Interviewer: How does an antibody grip a patch where oily side chains, charges and exposed backbone lie side by side? The target is a carrier domain-containing protein from Pseudomonadota: MTGTRVINLLVKIGLPPDLLHSAESDWQLRTDLGLSSAETLHLQVQLEQLGCTGFNLWDTHDYSLQELETMITAPEENAHSALGRSEVNHG

The starting Fv is: VH: QVQLVQSGAEVKKPGASVKVSCKASGYTFARELYNWVRQAPGQGLEWMGWIYPPKGRTNYAQKVQGRVTMTADTSTSTAYMDLRSLRSDDTAVYYCARLRGEEPNEGMAVWGQGTTVTVSS VL: DIVMTQTPLSLSVTPGQPASISCKSSQSLLYGSGFNFLYWYLQKPGQPPQLLIYKASNRASGVPDRFSGSGSGTDFTLKISRVEAEDVGIYYCMQMLESPYTFGQGTKVEIK

A model of the two together, with the target as the first chain:
Amino acid sequence: MTGTRVINLLVKIGLPPDLLHSAESDWQLRTDLGLSSAETLHLQVQLEQLGCTGFNLWDTHDYSLQELETMITAPEENAHSALGRSEVNHG
Amino acid sequence: QVQLVQSGAEVKKPGASVKVSCKASGYTFARELYNWVRQAPGQGLEWMGWIYPPKGRTNYAQKVQGRVTMTADTSTSTAYMDLRSLRSDDTAVYYCARLRGEEPNEGMAVWGQGTTVTVSS
Amino acid sequence: DIVMTQTPLSLSVTPGQPASISCKSSQSLLYGSGFNFLYWYLQKPGQPPQLLIYKASNRASGVPDRFSGSGSGTDFTLKISRVEAEDVGIYYCMQMLESPYTFGQGTKVEIK
Repeated sequence: MTGTRVINLLVKIGLPPDLLHSAESDWQLRTDLGLSSAETLHLQVQLEQLGCTGFNLWDTHDYSLQELETMITAPEENAHSALGRSEVNHG
Repeated sequence: QVQLVQSGAEVKKPGASVKVSCKASGYTFARELYNWVRQAPGQGLEWMGWIYPPKGRTNYAQKVQGRVTMTADTSTSTAYMDLRSLRSDDTAVYYCARLRGEEPNEGMAVWGQGTTVTVSS
Repeated sequence: DIVMTQTPLSLSVTPGQPASISCKSSQSLLYGSGFNFLYWYLQKPGQPPQLLIYKASNRASGVPDRFSGSGSGTDFTLKISRVEAEDVGIYYCMQMLESPYTFGQGTKVEIK
């Protein structure tokens, strides 16, 4: 996954580029990458600085690289799609 | 505390194989990058490759191409390096080294005690 | 392969005096605008290598503050502000930017 925004963030916080370039999009931050508490904090802050909201890297959901990439490349697109479904489905 | 304990010294003949074990203490074995590094007598350090146990991914140095297999057994928290078709210039101390310590990406932060492999006729 | 070149290869130091070791890489070890993937190790006689400095300038846990790393890109330096008897051994720089991970030739530090 060379050159993705998430991969570049993970390299910036200190993860080895060689491992990250071999990673697949379904790899998970805790299960597959084993981020420390300090690494998780740095990633959380970096994602918030990019405008990502509505997530917490310490919750019960173990985020994948693809999920994070989708969050930072198209957050308004996803929000508009989910918002549109909600408004249509006045249930 | 994380420790890496390796198997004992080996004496082998050319053409034989050796399998060195590296047992980790700690519950995070499967989520760590384990490197193998060797040191011939009086020489510097030479990286042989790594294994990433969560996905079974491996990456080998070209110098040992086709002769090395690195594996891991998560149920025993043990990494293995199997070197085949041994030659006298494979005589070295073989180290396993864990990628992470207590700090973010400390490189090879935790090292095993080393396993001496002697290849002689 | 990234070639790592250390100078000097041998260093004889009076106790309490400073020491400085240079490491030059054949390619930049800086990834983007992030960190330099350059590491320093000490191998004391009869022991495995031990990590001193990670990402060019960060001291590993338990390493005395007389050790410092500096540099960026292709040129790196390890300094020992006051050499002590326990600092004798062989110092290696190593890169982890790309496989194969490569070490410098080593610098033997002795007390004279």

Designer: The structures and every shift in binding are computational predictions, unchecked by measurement. Antibody residues are marked VH or VL and numbered sequentially along each chain; unmarked residues are the target's.

Interviewer: What comes of VH Tyr52 to Phe with VH Asn105 to Met?

Designer: Computed binding holds about level, so the start remains the parent, the design each step builds on. Phe lacks the hydroxyl that bonds to the Asp32 and Leu33 backbone. Met trades a hydrogen bond to Gly14 for packing against Leu15 and Pro16, which may compensate.

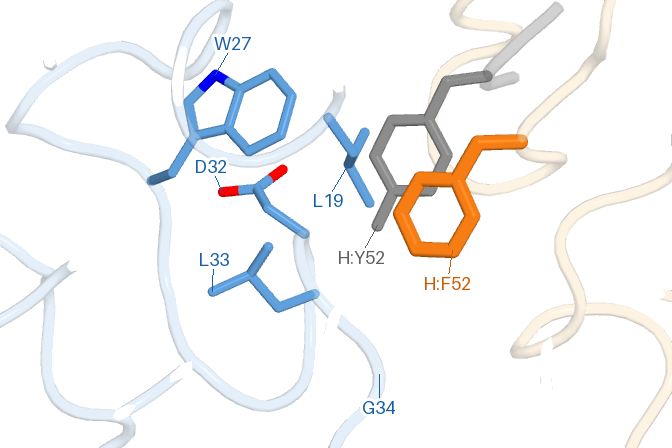
VH Tyr52 to Phe near Asp32 and Leu33, with the old side chain gray, the new orange and the target blue. In every panel, a dashed line is a polar contact in that particular model; the text goes by what most predictions agree on, which may be fewer bonds.

Interviewer: And VH Tyr52 to Arg, VH Asn59 to Lys and VL Ser99 to His?

Designer: Computed binding goes down sharply. In the parent, Tyr rests against Leu19 and Trp27, while Asn and Ser both hydrogen-bond to Asp18. The variant has no reliable placement, so its contacts are unknown.

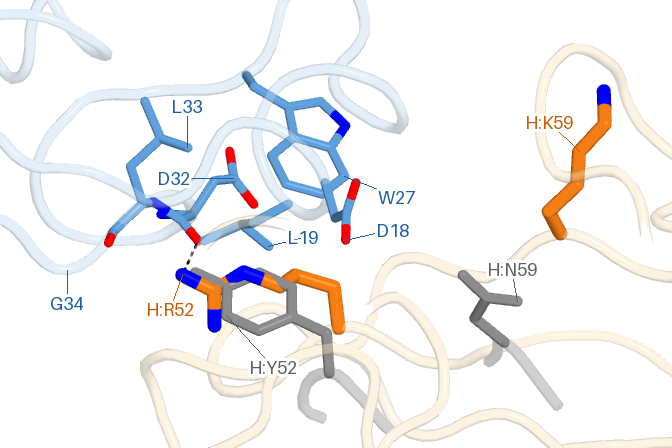
VH Tyr52 to Arg and VH Asn59 to Lys, with Asp18, Leu19 and Trp27.

Interviewer: VH W50 is a large aromatic. What about VH Trp50 to Ile with VL Phe35 to His?

Designer: Computed binding goes down. Trp covers Leu19 and donates a hydrogen bond to Asp18, which Ile cannot do, and Phe lies against Lys12. The new arrangement is uncertain, and either loss could matter.

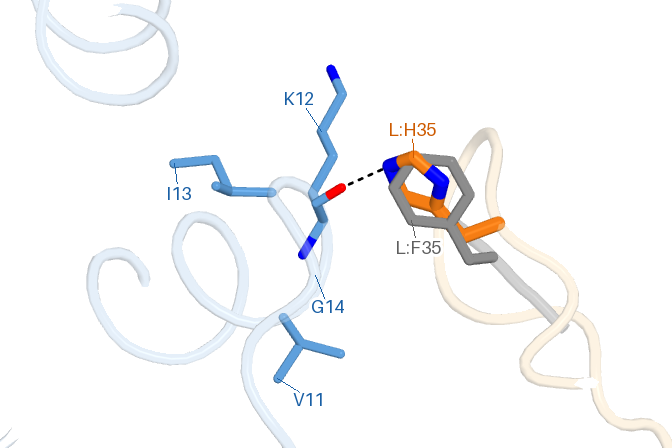
VL Phe35 to His beside Val11 and Lys12.

Interviewer: How about VH Tyr52 to Leu, VL Tyr31 to Arg and VL Ser99 to Ile?

Designer: That sends computed binding far down. The original side chains hydrogen-bond to the Asp32 and Leu33 backbone, His21 and Asp18, respectively. Leu and Ile have no polar group to offer, though the modelled complex is too doubtful to show the cause.

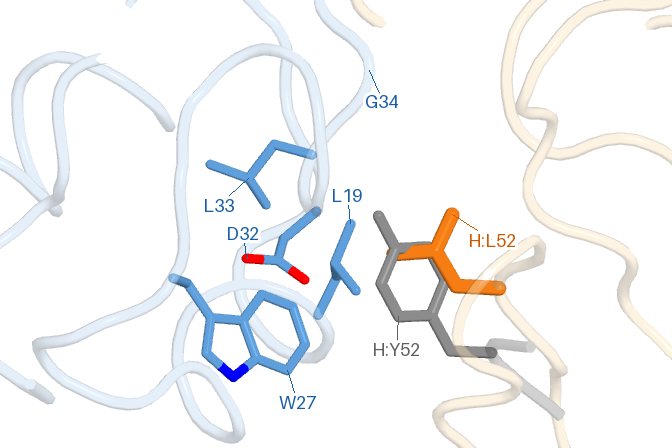
VH Tyr52 to Leu among Leu19, Trp27 and Asp32.

Interviewer: What follows from VH Trp50 to His, VH Asn59 to Tyr and VL Ser33 to Glu?

Designer: Computed binding goes down. His only grazes Asp18 and Tyr finds no lasting partner, so the lost hydrogen bonds to that carboxylate are a likely cause. VL position 33 has no stable contact either way.

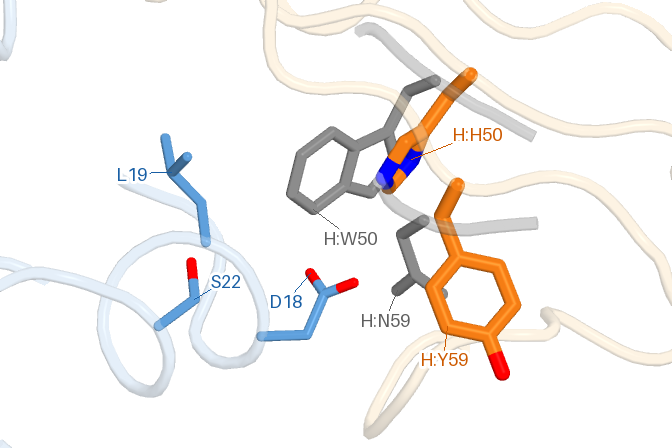
VH Trp50 to His and VH Asn59 to Tyr, near Asp18 and Leu19.

Interviewer: And VH Arg100 to Trp, VH Pro104 to Arg and VL Tyr31 to Glu?

Designer: Computed binding goes up greatly, and this becomes the parent. In CDR-H3, Pro merely brushes Ile13, whereas the new Arg packs against Leu15, hydrogen-bonds to the Leu33 backbone and pairs its own backbone with Gly14. It also takes over the Glu39 salt bridge from VH position 100, where Trp makes no lasting contact. Glu keeps Val11 but gives up Pro17 and His21. Arg's reach and charge plausibly drive the gain, but this step cannot separate the three mutations.

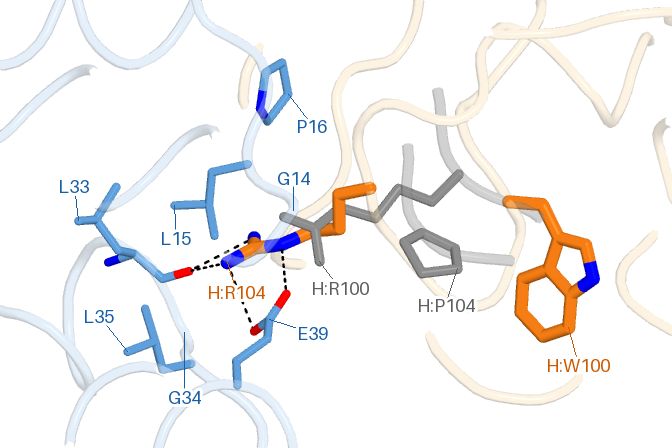
VH Pro104 to Arg and VH Arg100 to Trp near Gly14, Leu33 and Glu39, with the old binder laid onto the new pose.

Interviewer: What about VH Tyr52 to Ile with VL Phe37 to Ile?

Designer: Computed binding drops steeply. The parent's rings cover Leu19 and Trp27 on the VH side, and Val11 and Pro17 on the VL side. Branched Ile may fit those surfaces poorly, but no dependable structure emerges.

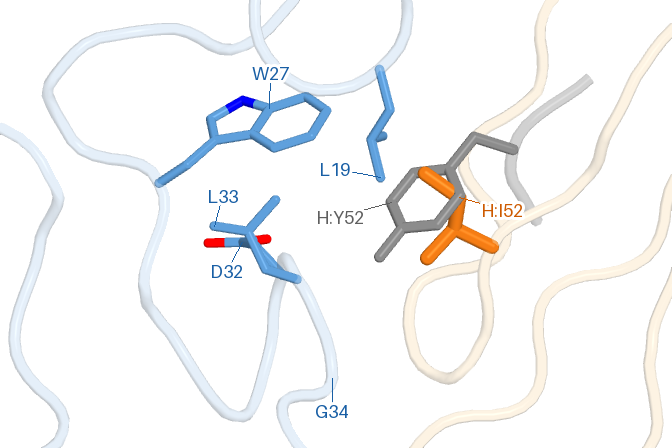
VH Tyr52 to Ile beside Leu19 and Trp27.

Interviewer: And VH Leu33 to Phe, VH Leu99 to Trp and VH Glu103 to Gln?

Designer: Computed binding goes down a long way. Phe keeps Leu19 but loses Pro16, Trp still meets Pro16, and Gln leaves Gly14. VH Arg104 also loses Gly14 and Leu15, suggesting that added bulk displaces CDR-H3.

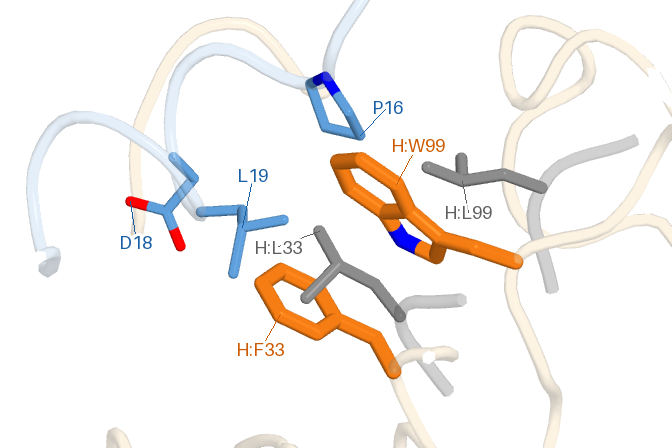
VH Leu33 to Phe and VH Leu99 to Trp, around Pro16 and Leu19.

Interviewer: How do VH Arg31 to Asn, VL Phe37 to Tyr and VL Ser99 to Lys fare?

Designer: They take computed binding down heavily. Asn retains Gly34, but Tyr loses Val11, and Lys drops Ser's hydrogen bond to Asp18. Fit may matter more than opposite charge beside that carboxylate.

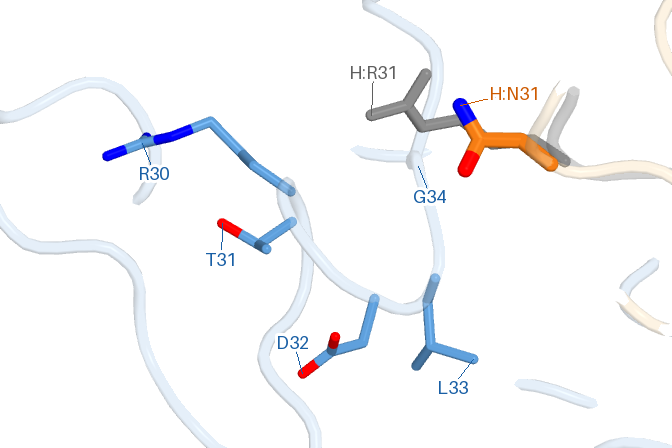
VH Arg31 to Asn near Gly34.

Interviewer: What of VH Pro54 to Tyr, VH Arg104 to Lys and VL Phe37 to His?

Designer: Computed binding goes far down, with no trustworthy pose to explain it. Pro only skims Asp32 in the parent. Lys keeps the charge but lacks Arg's forked head for bridging Leu33 and Glu39, and His is a more polar partner for Val11 and Pro17.

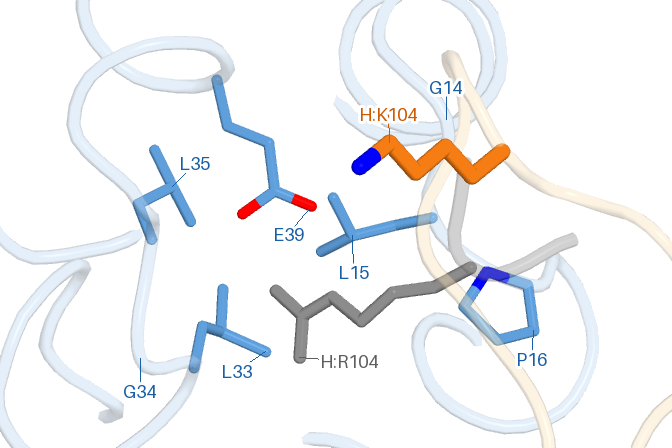
VH Arg104 to Lys near Leu33 and Glu39, with the variant laid onto the parent's pose.

Interviewer: And VH Arg31 to Thr, VH Glu103 to Leu and VL Ser99 to His?

Designer: There is a large fall in computed binding. The old residues meet Gly34, Gly14 and Asp18, respectively. Their replacements cannot be placed with confidence, so the cause stays open.

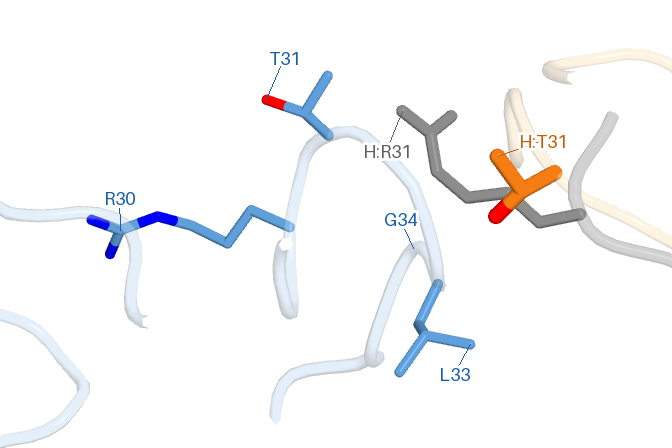
VH Arg31 to Thr near Leu33 and Gly34.

Interviewer: What happens with VH Arg57 to His, VH Glu103 to Gln and VH Arg104 to Tyr?

Designer: Computed binding goes down markedly. His keeps Trp27 but loses Ser22 and Glu24. Tyr touches Glu39 without a salt bridge, and both Gln and VH Asn105 let go of Gly14, so CDR-H3 appears to come loose.

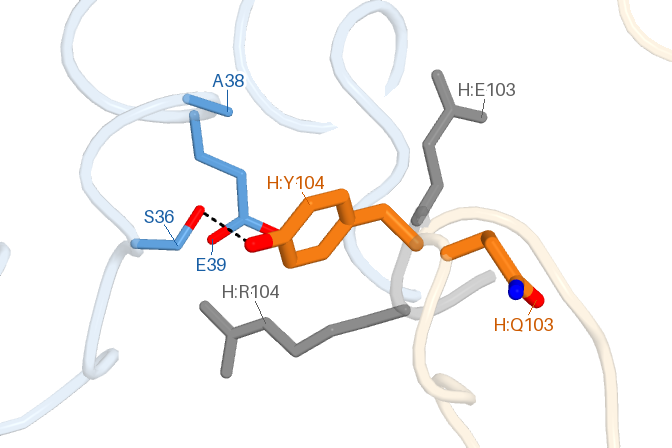
VH Arg104 to Tyr and VH Glu103 to Gln near Ser36 and Glu39, with the old binder laid onto the new pose.

Interviewer: And VH Arg104 to Asn with VL Ser33 to Asp?

Designer: Computed binding falls sharply. The shorter Asn holds none of Arg's contacts. Asp swaps packing against Val11 for a salt bridge to Lys12, apparently too little to compensate.

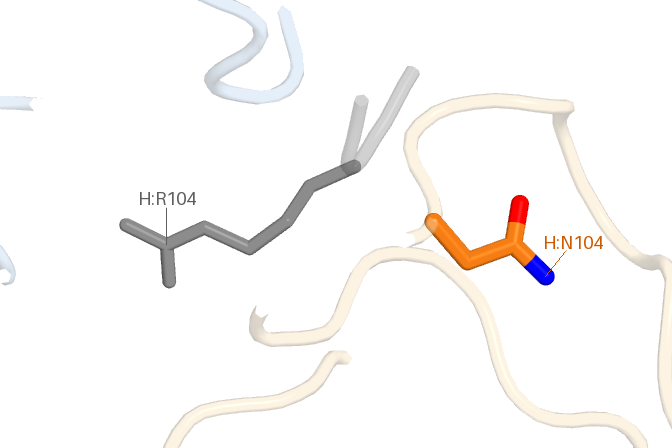
VH Arg104 to Asn, with the old binder laid onto the new pose and no target residue close enough to draw.

Interviewer: What about VH Pro54 to Leu with VH Arg57 to Val?

Designer: Computed binding goes up, making this the parent. In CDR-H2, Leu settles against Asp32, which Pro hardly reaches. Val stays on Trp27 while shedding Arg's hydrogen bond to the Ser22 backbone and salt bridge to Glu24. Nonpolar packing may be worth more here than polar links that compete with water, though neither mutation appears alone.

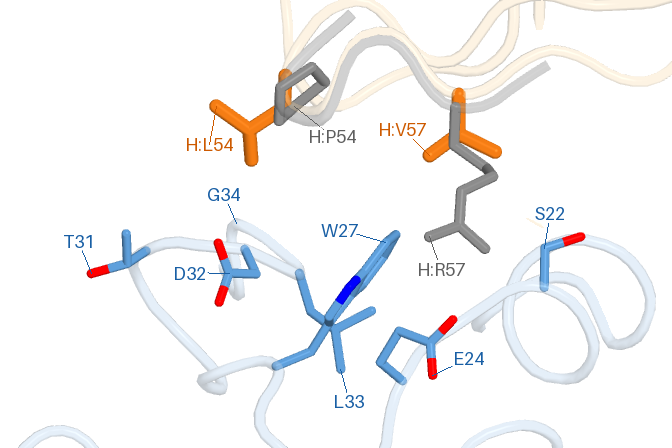
VH Arg57 to Val and VH Pro54 to Leu, with Glu24, Trp27 and Asp32.

Interviewer: And VH Arg104 to Phe with VH Asn105 to Asp?

Designer: Computed binding goes down steeply, so the parent stays. Phe finds no steady hold where Arg spans Gly14, Leu33 and Glu39. Asp still touches Gly14 but loses the bonds to the Val11, Gly14 and Leu15 backbone, perhaps partly because its side chain cannot donate hydrogen bonds.

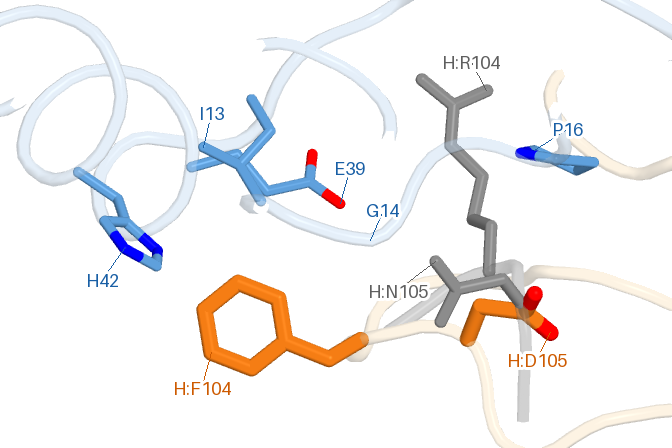
VH Arg104 to Phe and VH Asn105 to Asp near Gly14 and Glu39, with the old binder laid onto the new pose.

Interviewer: Which design ranks highest overall?

Designer: The one carrying VH Leu54, VH Val57, VH Trp100, VH Arg104 and VL Glu31. Its interface is confidently modelled, and its computed binding is far above the start's: VH: QVQLVQSGAEVKKPGASVKVSCKASGYTFARELYNWVRQAPGQGLEWMGWIYPLKGVTNYAQKVQGRVTMTADTSTSTAYMDLRSLRSDDTAVYYCARLWGEERNEGMAVWGQGTTVTVSS VL: DIVMTQTPLSLSVTPGQPASISCKSSQSLLEGSGFNFLYWYLQKPGQPPQLLIYKASNRASGVPDRFSGSGSGTDFTLKISRVEAEDVGIYYCMQMLESPYTFGQGTKVEIK

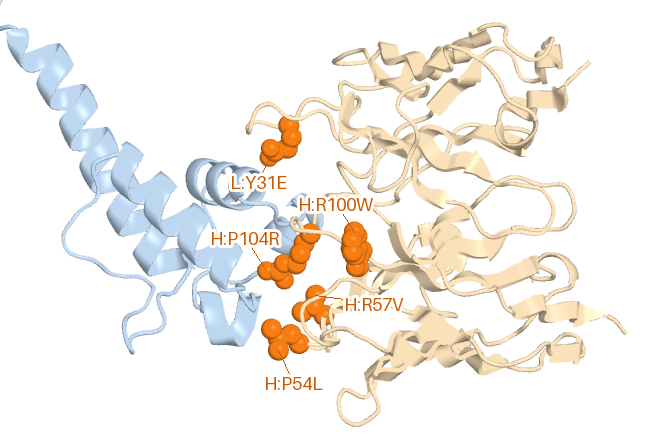
The whole complex, with the target pale blue, the binder pale orange and side chains changed from the start as orange spheres.

Interviewer: So what does this target want from a binder?

Designer: The predictions favor Arg at VH 104, linking Glu39 to exposed loop backbone, with VH Asn105 hydrogen-bonding alongside. Asp18 is best surrounded by neutral donors: VH Trp50, VH Asn59, VL Ser99 and VL Tyr101. Leu19 and Trp27 suit an aromatic ring at VH 52, while Val11 and Pro17 suit Phe at VL 37. Modest nonpolar side chains do well at VH 54 and VH 57.

The predictions discourage replacing VH Arg104, removing the ring at VH 52, enlarging VL Ser99 or crowding Pro16. Because the mutations come in groups, each of these preferences is an inference.